Tuning a nanobody against a thioredoxin

The starting design was a 113-residue nanobody that set all three CDR loops against a largely hydrophobic patch on the thiol reductase thioredoxin from Oceanospirillaceae. All structures and binding effects described here were computed, not measured, and may be mistaken.

Target sequence: MDNTDIRLSSNGHSYPQPLAVAWFSARWCAPCKQLAPIIDRIKSAYQDRLHIEKIDVDDQPELAAEFGVRAVPTLVLISRKKVLSFTVGATPYSELSQWIDRYLDESGN

Starting nanobody, numbered sequentially along the chain: EVQLVESGGGVVQPGGSLRLSCVASRIIVRLTSMAWYRQTPGNQRDWLATIAVLGGTTYADSVKGRFTVSRDNAKNTVYLQMNSLRPEDTALYYCRDKFLDYWGQGTLVTVSS

Backbone model:
């Protein structure tokens, strides 16, 4: 049993993005709410170069367990099935942008 | 190419302990989910324990409380500490990268009096 594909949503079903962020969050998490507008800016800046999937740890507990989430918010940067990096906690826009940029060239976008 | 090399198996009496090691090359154990399995002849591989990429650990009911999975990122190594061993723990033990689906070659553990 088996191959556990890293699935980021129905958006990733037939059409894998070269670079994705899994954003583990929870409704009870105040820093997660502070991160939301920053993620919106990231989505606008990177558009189709980056897929962002929000994963509520209470709505998808099996996926959160598969990654071993111990804190929210947590962002995991993924290319296909390969984790490239992750960061824990609310992060300012400039720091997130620099983090993503480091890996965009490596993913071959 | 990715290699996972298990070691630390051997012969031990019931109630004894062993620590297995899985040394990885060409993958970074910190950035993946690693798991331990075991297999007896003629049977499928049974999942035992996982240490997931973000640090959470899970265990099969048959080994919970006796086995502990951990990793040392500096050595790129995953461990399985096995305590209170029983004859039914006799098996070939494998480590696995769950994201990329690579397996080691296994290390044999024999528990007998």
């Amino acid at each position: 049993m088996d191959n556990t594909d890293i699935r980021l949503s129905s958006n990733g079903h037939s059409y894998p993005q070269p670079l994705a962020v899994a954003w583990f969050s929870a409704r009870w998490c105040a820093p997660c709410k502070q991160l939301a507008p920053i993620i919106d800016r990231i989505k606008s800046a990177y558009q189709d170069r980056l897929h962002i999937e929000k994963i509520d740890v209470d709505d998808q507990p099996e996926l959160a367990a598969e990654f071993g989430v111990r804190a929210v918010p947590t962002l995991v940067l993924i290319s296909r099935k390969k984790v490239l990096s992750f960061t824990v906690g609310a992060t300012p826009y400039s720091e997130l942008s620099q983090w993503i940029d480091r890996y965009l060239d490596e993913s071959g976008n | 190419e990715v290699q996972l090399v298990e070691s630390g198996g051997g012969v031990v009496q019931p109630g004894g302990s062993l620590r297995l090691s899985c040394v990885a090359s060409r993958i970074i154990v910190r950035l993946t989910s690693m798991a331990w399995y075991r297999q007896t002849p003629g049977n499928q591989r049974d999942w035992l324990a996982t240490i997931a990429v973000l640090g959470g650990t899970t265990y099969a009911d048959s080994v919970k409380g006796r086995f502990t999975v951990s990793r040392d990122n500096a050595k790129n190594t995953v461990y399985l500490q096995m305590n209170s061993l029983r004859p039914e723990d006799t098996a070939l033990y494998y480590c696995r990268d769950k994201f990329l689906d690579y397996w080691g070659q296994g290390t044999l553990v024999t528990v007998s009096s």

In CDR2, L54 nestled among target residues F24, F67, G68, V69, T74, V76 and F86, while its backbone hydrogen-bonded to F67 and R70. Binder A52 and V53 also lay against target F67. On the flanks, L31 in CDR1 covered the target strand bearing V83 and F86, and F99 in CDR3 met target I6, F67 and V83. Each step was compared with the baseline, the best design up to that point.

The first step, A52L, came out far behind in the prediction. The alanine's methyl group had rested on target F67, and with leucine the nanobody could not be placed reliably. Probably the larger side chain had no room so close to that ring.

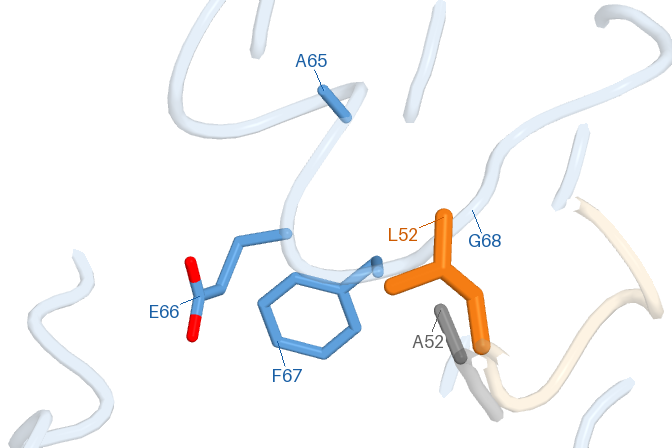
A52L is laid onto the earlier design's pose, with the old side chain gray, the new one orange and target A65, E66, F67 and G68 blue. The close-ups each come from a single predicted structure, whose polar contacts are dashed; some don't hold up in repeat predictions, and the text doesn't count them.

With L54M, computed binding went down sharply. Leucine had occupied the hollow lined by target F24, V76 and F86, whereas the methionine variant found no dependable pose. Methionine is also hydrophobic, but longer and more flexible, which suggested that shape mattered here.

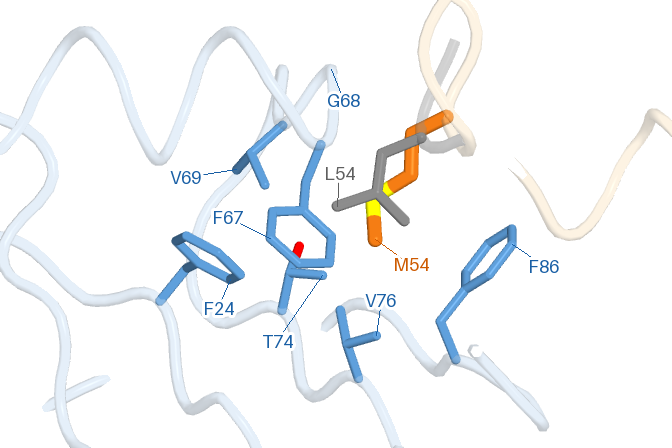
L54M is shown among target F24, F67, V69, T74, V76 and F86.

L31V made the modelled interaction much weaker. The leucine had spanned target V83, L84 and F86, and no convincing complex emerged without it. Valine, shorter and branched nearer the backbone, may have fallen short of this strand.

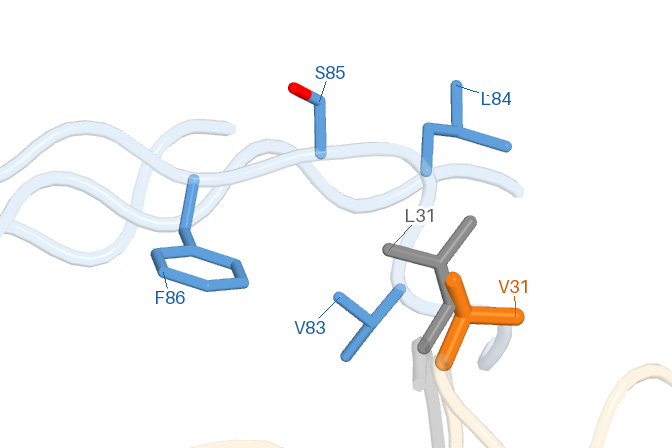
L31V is shown beside target V83, L84, S85 and F86.

L100Q, in CDR3, came out ahead in the prediction and entered the baseline. Leucine had touched only target K81, while glutamine lay against both K81 and K82. A polar amide plausibly suited this lysine-bearing edge better than a hydrocarbon did.

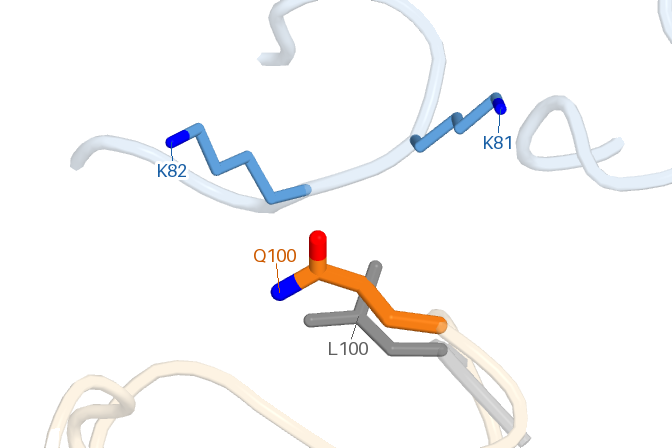
L100Q is shown with target K81 and K82.

The pair A52L/F99E sent computed binding far down. Both original residues had touched target F67, and the variant had no trustworthy pose. A charged glutamate would be expected to sit poorly against target I6, F67 and V83, but A52L had already been damaging alone, so the share of F99E was unclear.

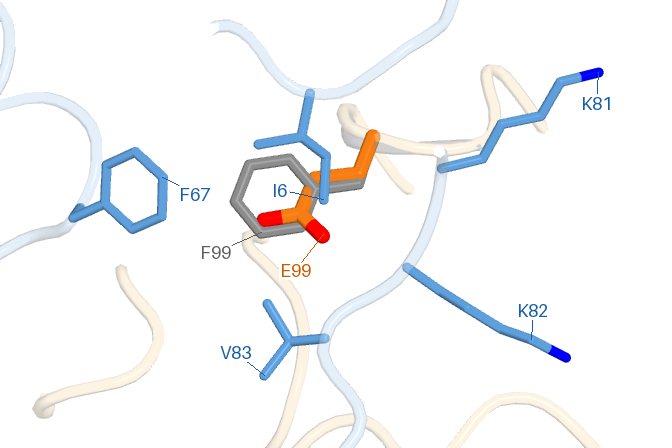
F99E is laid onto the earlier design's pose near target I6, F67, K81, K82 and V83.

F99L, tried alone, also fell far behind in the prediction. Leucine kept the position hydrophobic, yet the nanobody's placement became uncertain. The broad aromatic ring was probably needed to bridge target I6, F67 and V83.

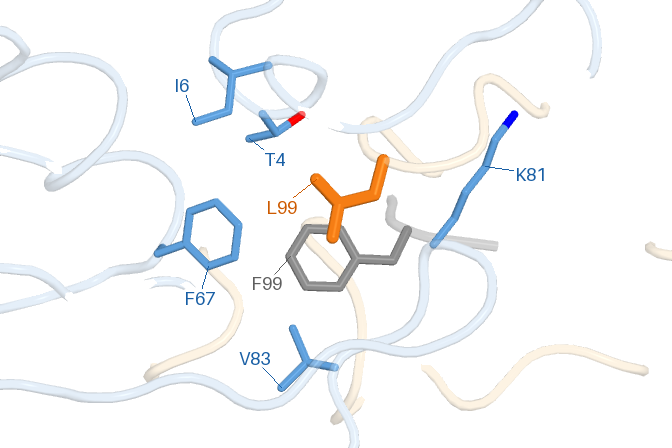
F99L is shown with target T4, I6, F67, K81 and V83.

After A52L/G55R, the modelled interaction was much weaker. Binder G55 had only grazed target F67, G68 and R70, and with extra bulk at both CDR2 positions no reliable complex formed. A52L again prevented a separate verdict on its companion.

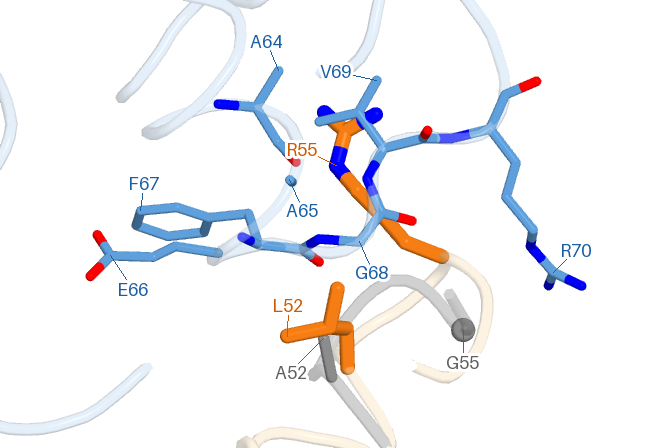
A52L/G55R is laid onto the earlier design's pose along target residues A64 to R70.

A52G raised computed binding and was carried forward. Glycine merely brushed target E66, F67 and G68, and binder L31 lost touch with target F86. In exchange, binder S33 gained a hydrogen bond to the backbone of target E66, and binder V53 gained a backbone-to-backbone bond with F67. Removing the methyl apparently let the loop settle close enough to make these bonds.

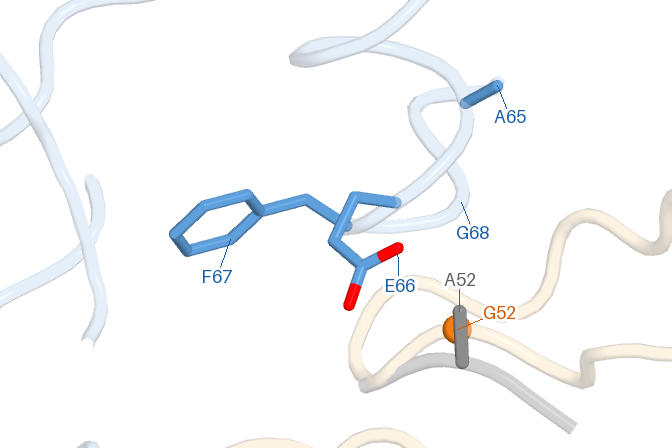
A52G is shown beside target A65, E66, F67 and G68.

G56F finished far behind the new baseline in the prediction. This CDR2 glycine had made a backbone hydrogen bond with target G68, and its replacement left the pose unresolved. A large ring may have obstructed that close approach or altered the turn of the loop.

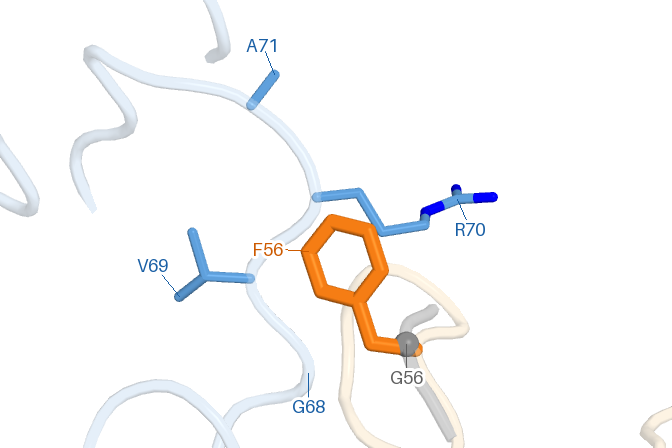
G56F is laid onto the earlier design's pose near target G68, V69, R70 and A71.

With I28D/T32E, the modelled interaction got stronger, and both mutations joined the baseline. Neither CDR1 position made steady contact with the target before or after. Elsewhere, binder K98 lost a salt bridge with target E66, and binder Q100 lost contact with target K82. The contacts did not explain the gain, and neither mutation could be credited alone.

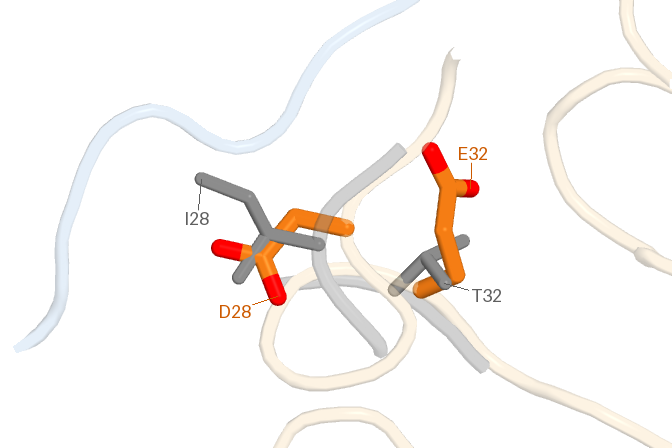
I28D/T32E is shown with no target residue near enough to draw.

V53I/L54I lowered computed binding steeply. Binder I53 kept valine's contacts and added target V76. Binder I54 retained the backbone hydrogen bonds and still touched target V69, T74 and F86, but gave up F24, F67, G68 and V76. The pair seemed to fill the central hollow less well.

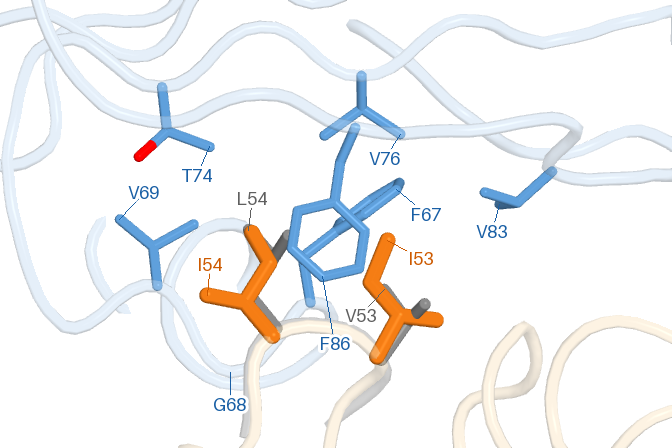
V53I/L54I is shown among target F67, V69, T74, V76, V83 and F86.

L54I by itself came out behind in the prediction, though less severely than the pair. Isoleucine kept most of leucine's contacts but lost target F24 and the backbone hydrogen bond to target R70. Branching nearer the backbone probably shortened its reach. The comparison also implied that V53I had added to the cost, at least alongside I54.

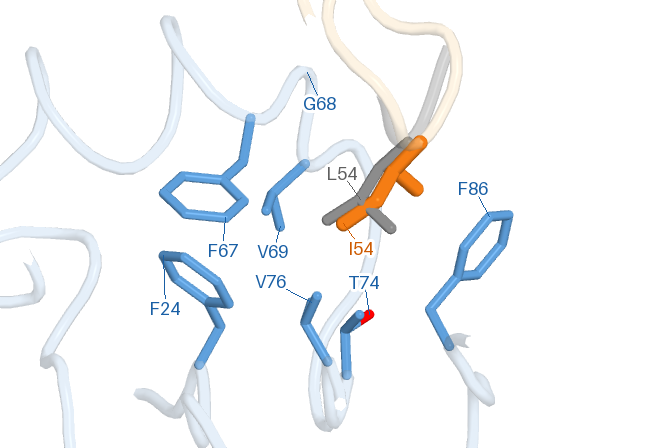
L54I is shown among target F24, F67, V69, T74, V76 and F86.

The modelled interaction weakened with V53L. The longer side chain reached target F86, and binder S33 and F99 now leaned on target E66, but binder L54 lost target F24 and V76. The new contacts appeared to come at the price of unseating this neighbor.

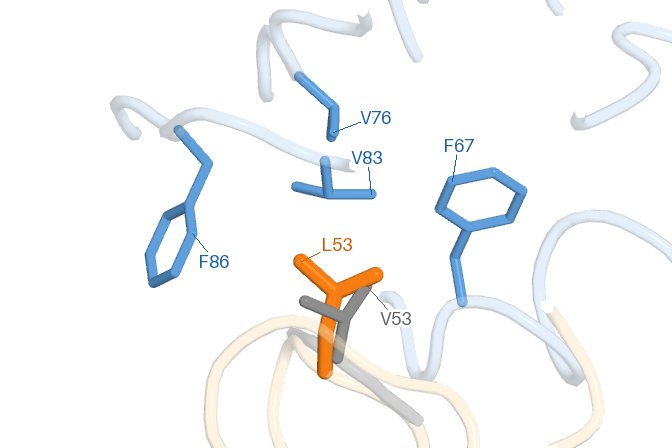
V53L is shown with target F67, V76, V83 and F86.

G55F brought a large drop in computed binding. Where glycine had skimmed target F67, G68 and R70, phenylalanine pressed against target A22, I55, L63 and F67, and the nanobody adopted a different pose. The ring had found hydrophobic partners, but seemingly could not do so within the baseline's arrangement.

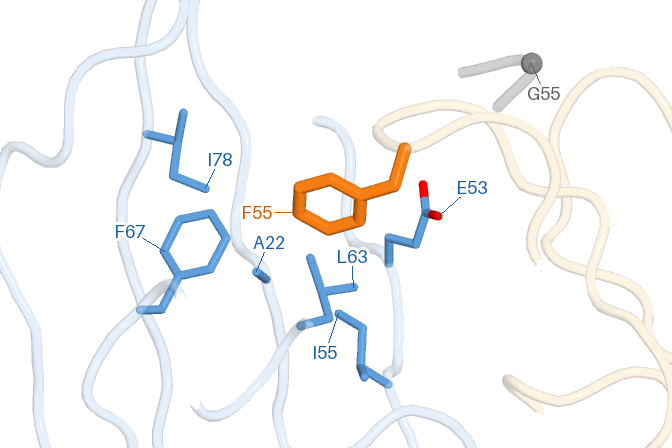
G55F is shown with the old binder laid onto the new pose, near target A22, E53, I55, L63, F67 and I78.

V53A trailed the baseline in the prediction. Alanine preserved the backbone bond to target F67 but lost valine's packing against F67 and V83. Binder L54 also lost its packing on target F24 and F67, although binder S33 and F99 gained some on E66. With both a larger and a smaller residue disfavored, valine looked well sized to support L54.

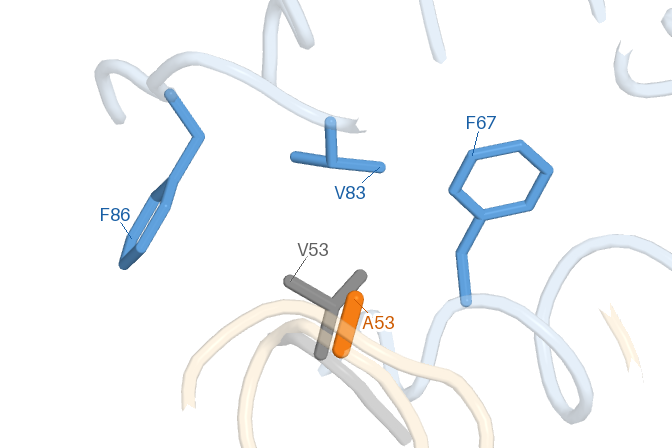
V53A is shown with target F67, V83 and F86.

Restoring the starting residue through G52A took computed binding down. The methyl returned to target F67, while the hydrogen bonds from binder S33 to target E66 and from binder V53 to target F67 disappeared. Binder F99 also parted from F67. This reversal supported the idea that those bonds were worth more than the methyl's contact.

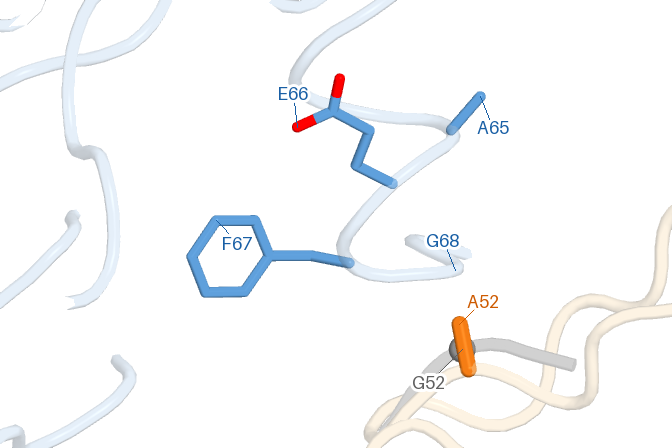
G52A is shown beside target A65, E66, F67 and G68.

S33K, in CDR1, left the modelled interaction far weaker. Lysine lay against target E66 without making serine's hydrogen bond to its backbone, and binder F99 lost target F67. Despite the opposite charges, no salt bridge appeared between K33 and E66. A short hydroxyl probably fitted this spot better than a long charged chain.

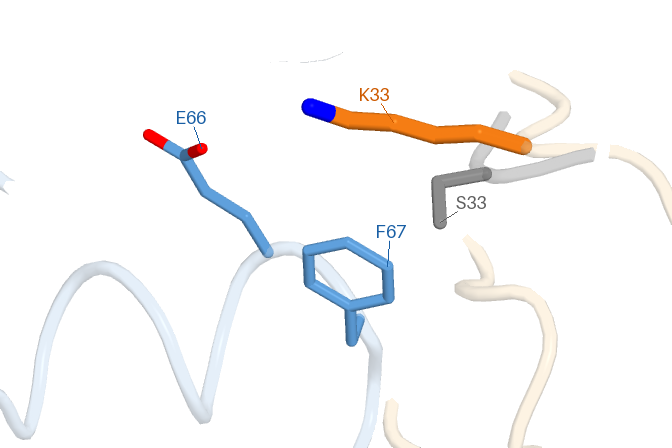
S33K is shown with target E66 and F67.

G52I came out far behind in the prediction. Glycine had sat lightly beside target E66, F67 and G68, and the isoleucine variant had no settled placement. The order at position 52, glycine ahead of alanine with leucine and isoleucine far back, was consistent with a shortage of space.

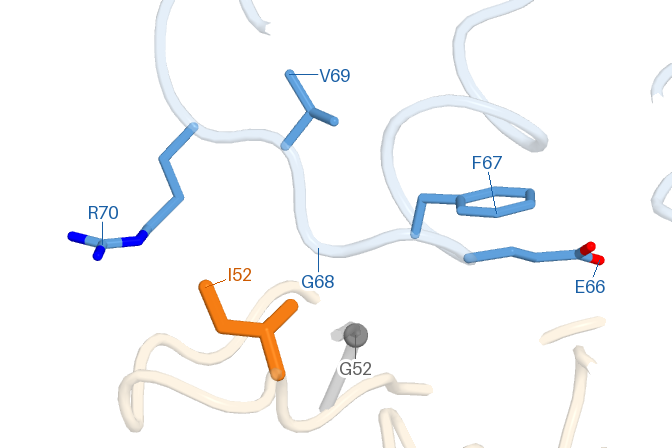
G52I is shown beside target E66, F67, G68, V69 and R70.

The best design overall carried I28D/T32E/A52G/L100Q. It came out far ahead of the start in the prediction, with a confidently modelled interface.

Final sequence: EVQLVESGGGVVQPGGSLRLSCVASRIDVRLESMAWYRQTPGNQRDWLATIGVLGGTTYADSVKGRFTVSRDNAKNTVYLQMNSLRPEDTALYYCRDKFQDYWGQGTLVTVSS

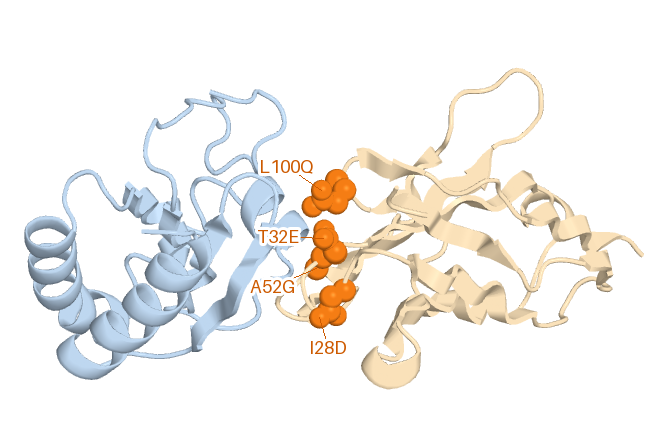
The whole final complex is shown with the target pale blue, the binder pale orange and the side chains that differ from the start as orange spheres.

Against this target, the predictions favored a compact CDR2 held close to the backbone of target F67 and G68. On the binder, that meant leucine at 54 to fill the hydrophobic hollow, valine at 53 beside it, and glycines at 52, 55 and 56. Around this center they favored leucine at 31 on target V83, an aromatic ring at 99 across target I6, F67 and V83, and a small hydrogen-bonding serine at 33 facing target E66. Polar residues suited the margins, with binder Q100 ending up hydrogen-bonded to the backbone of target K81 and the acidic D28/E32 pair helping without steady contact. The changes to avoid, by these predictions, were bulk at the CDR2 glycines, lysine at 33, and even the conservative hydrophobic swaps tried at 31, 53, 54 and 99, where size and shape appeared to count for more than hydrophobicity alone.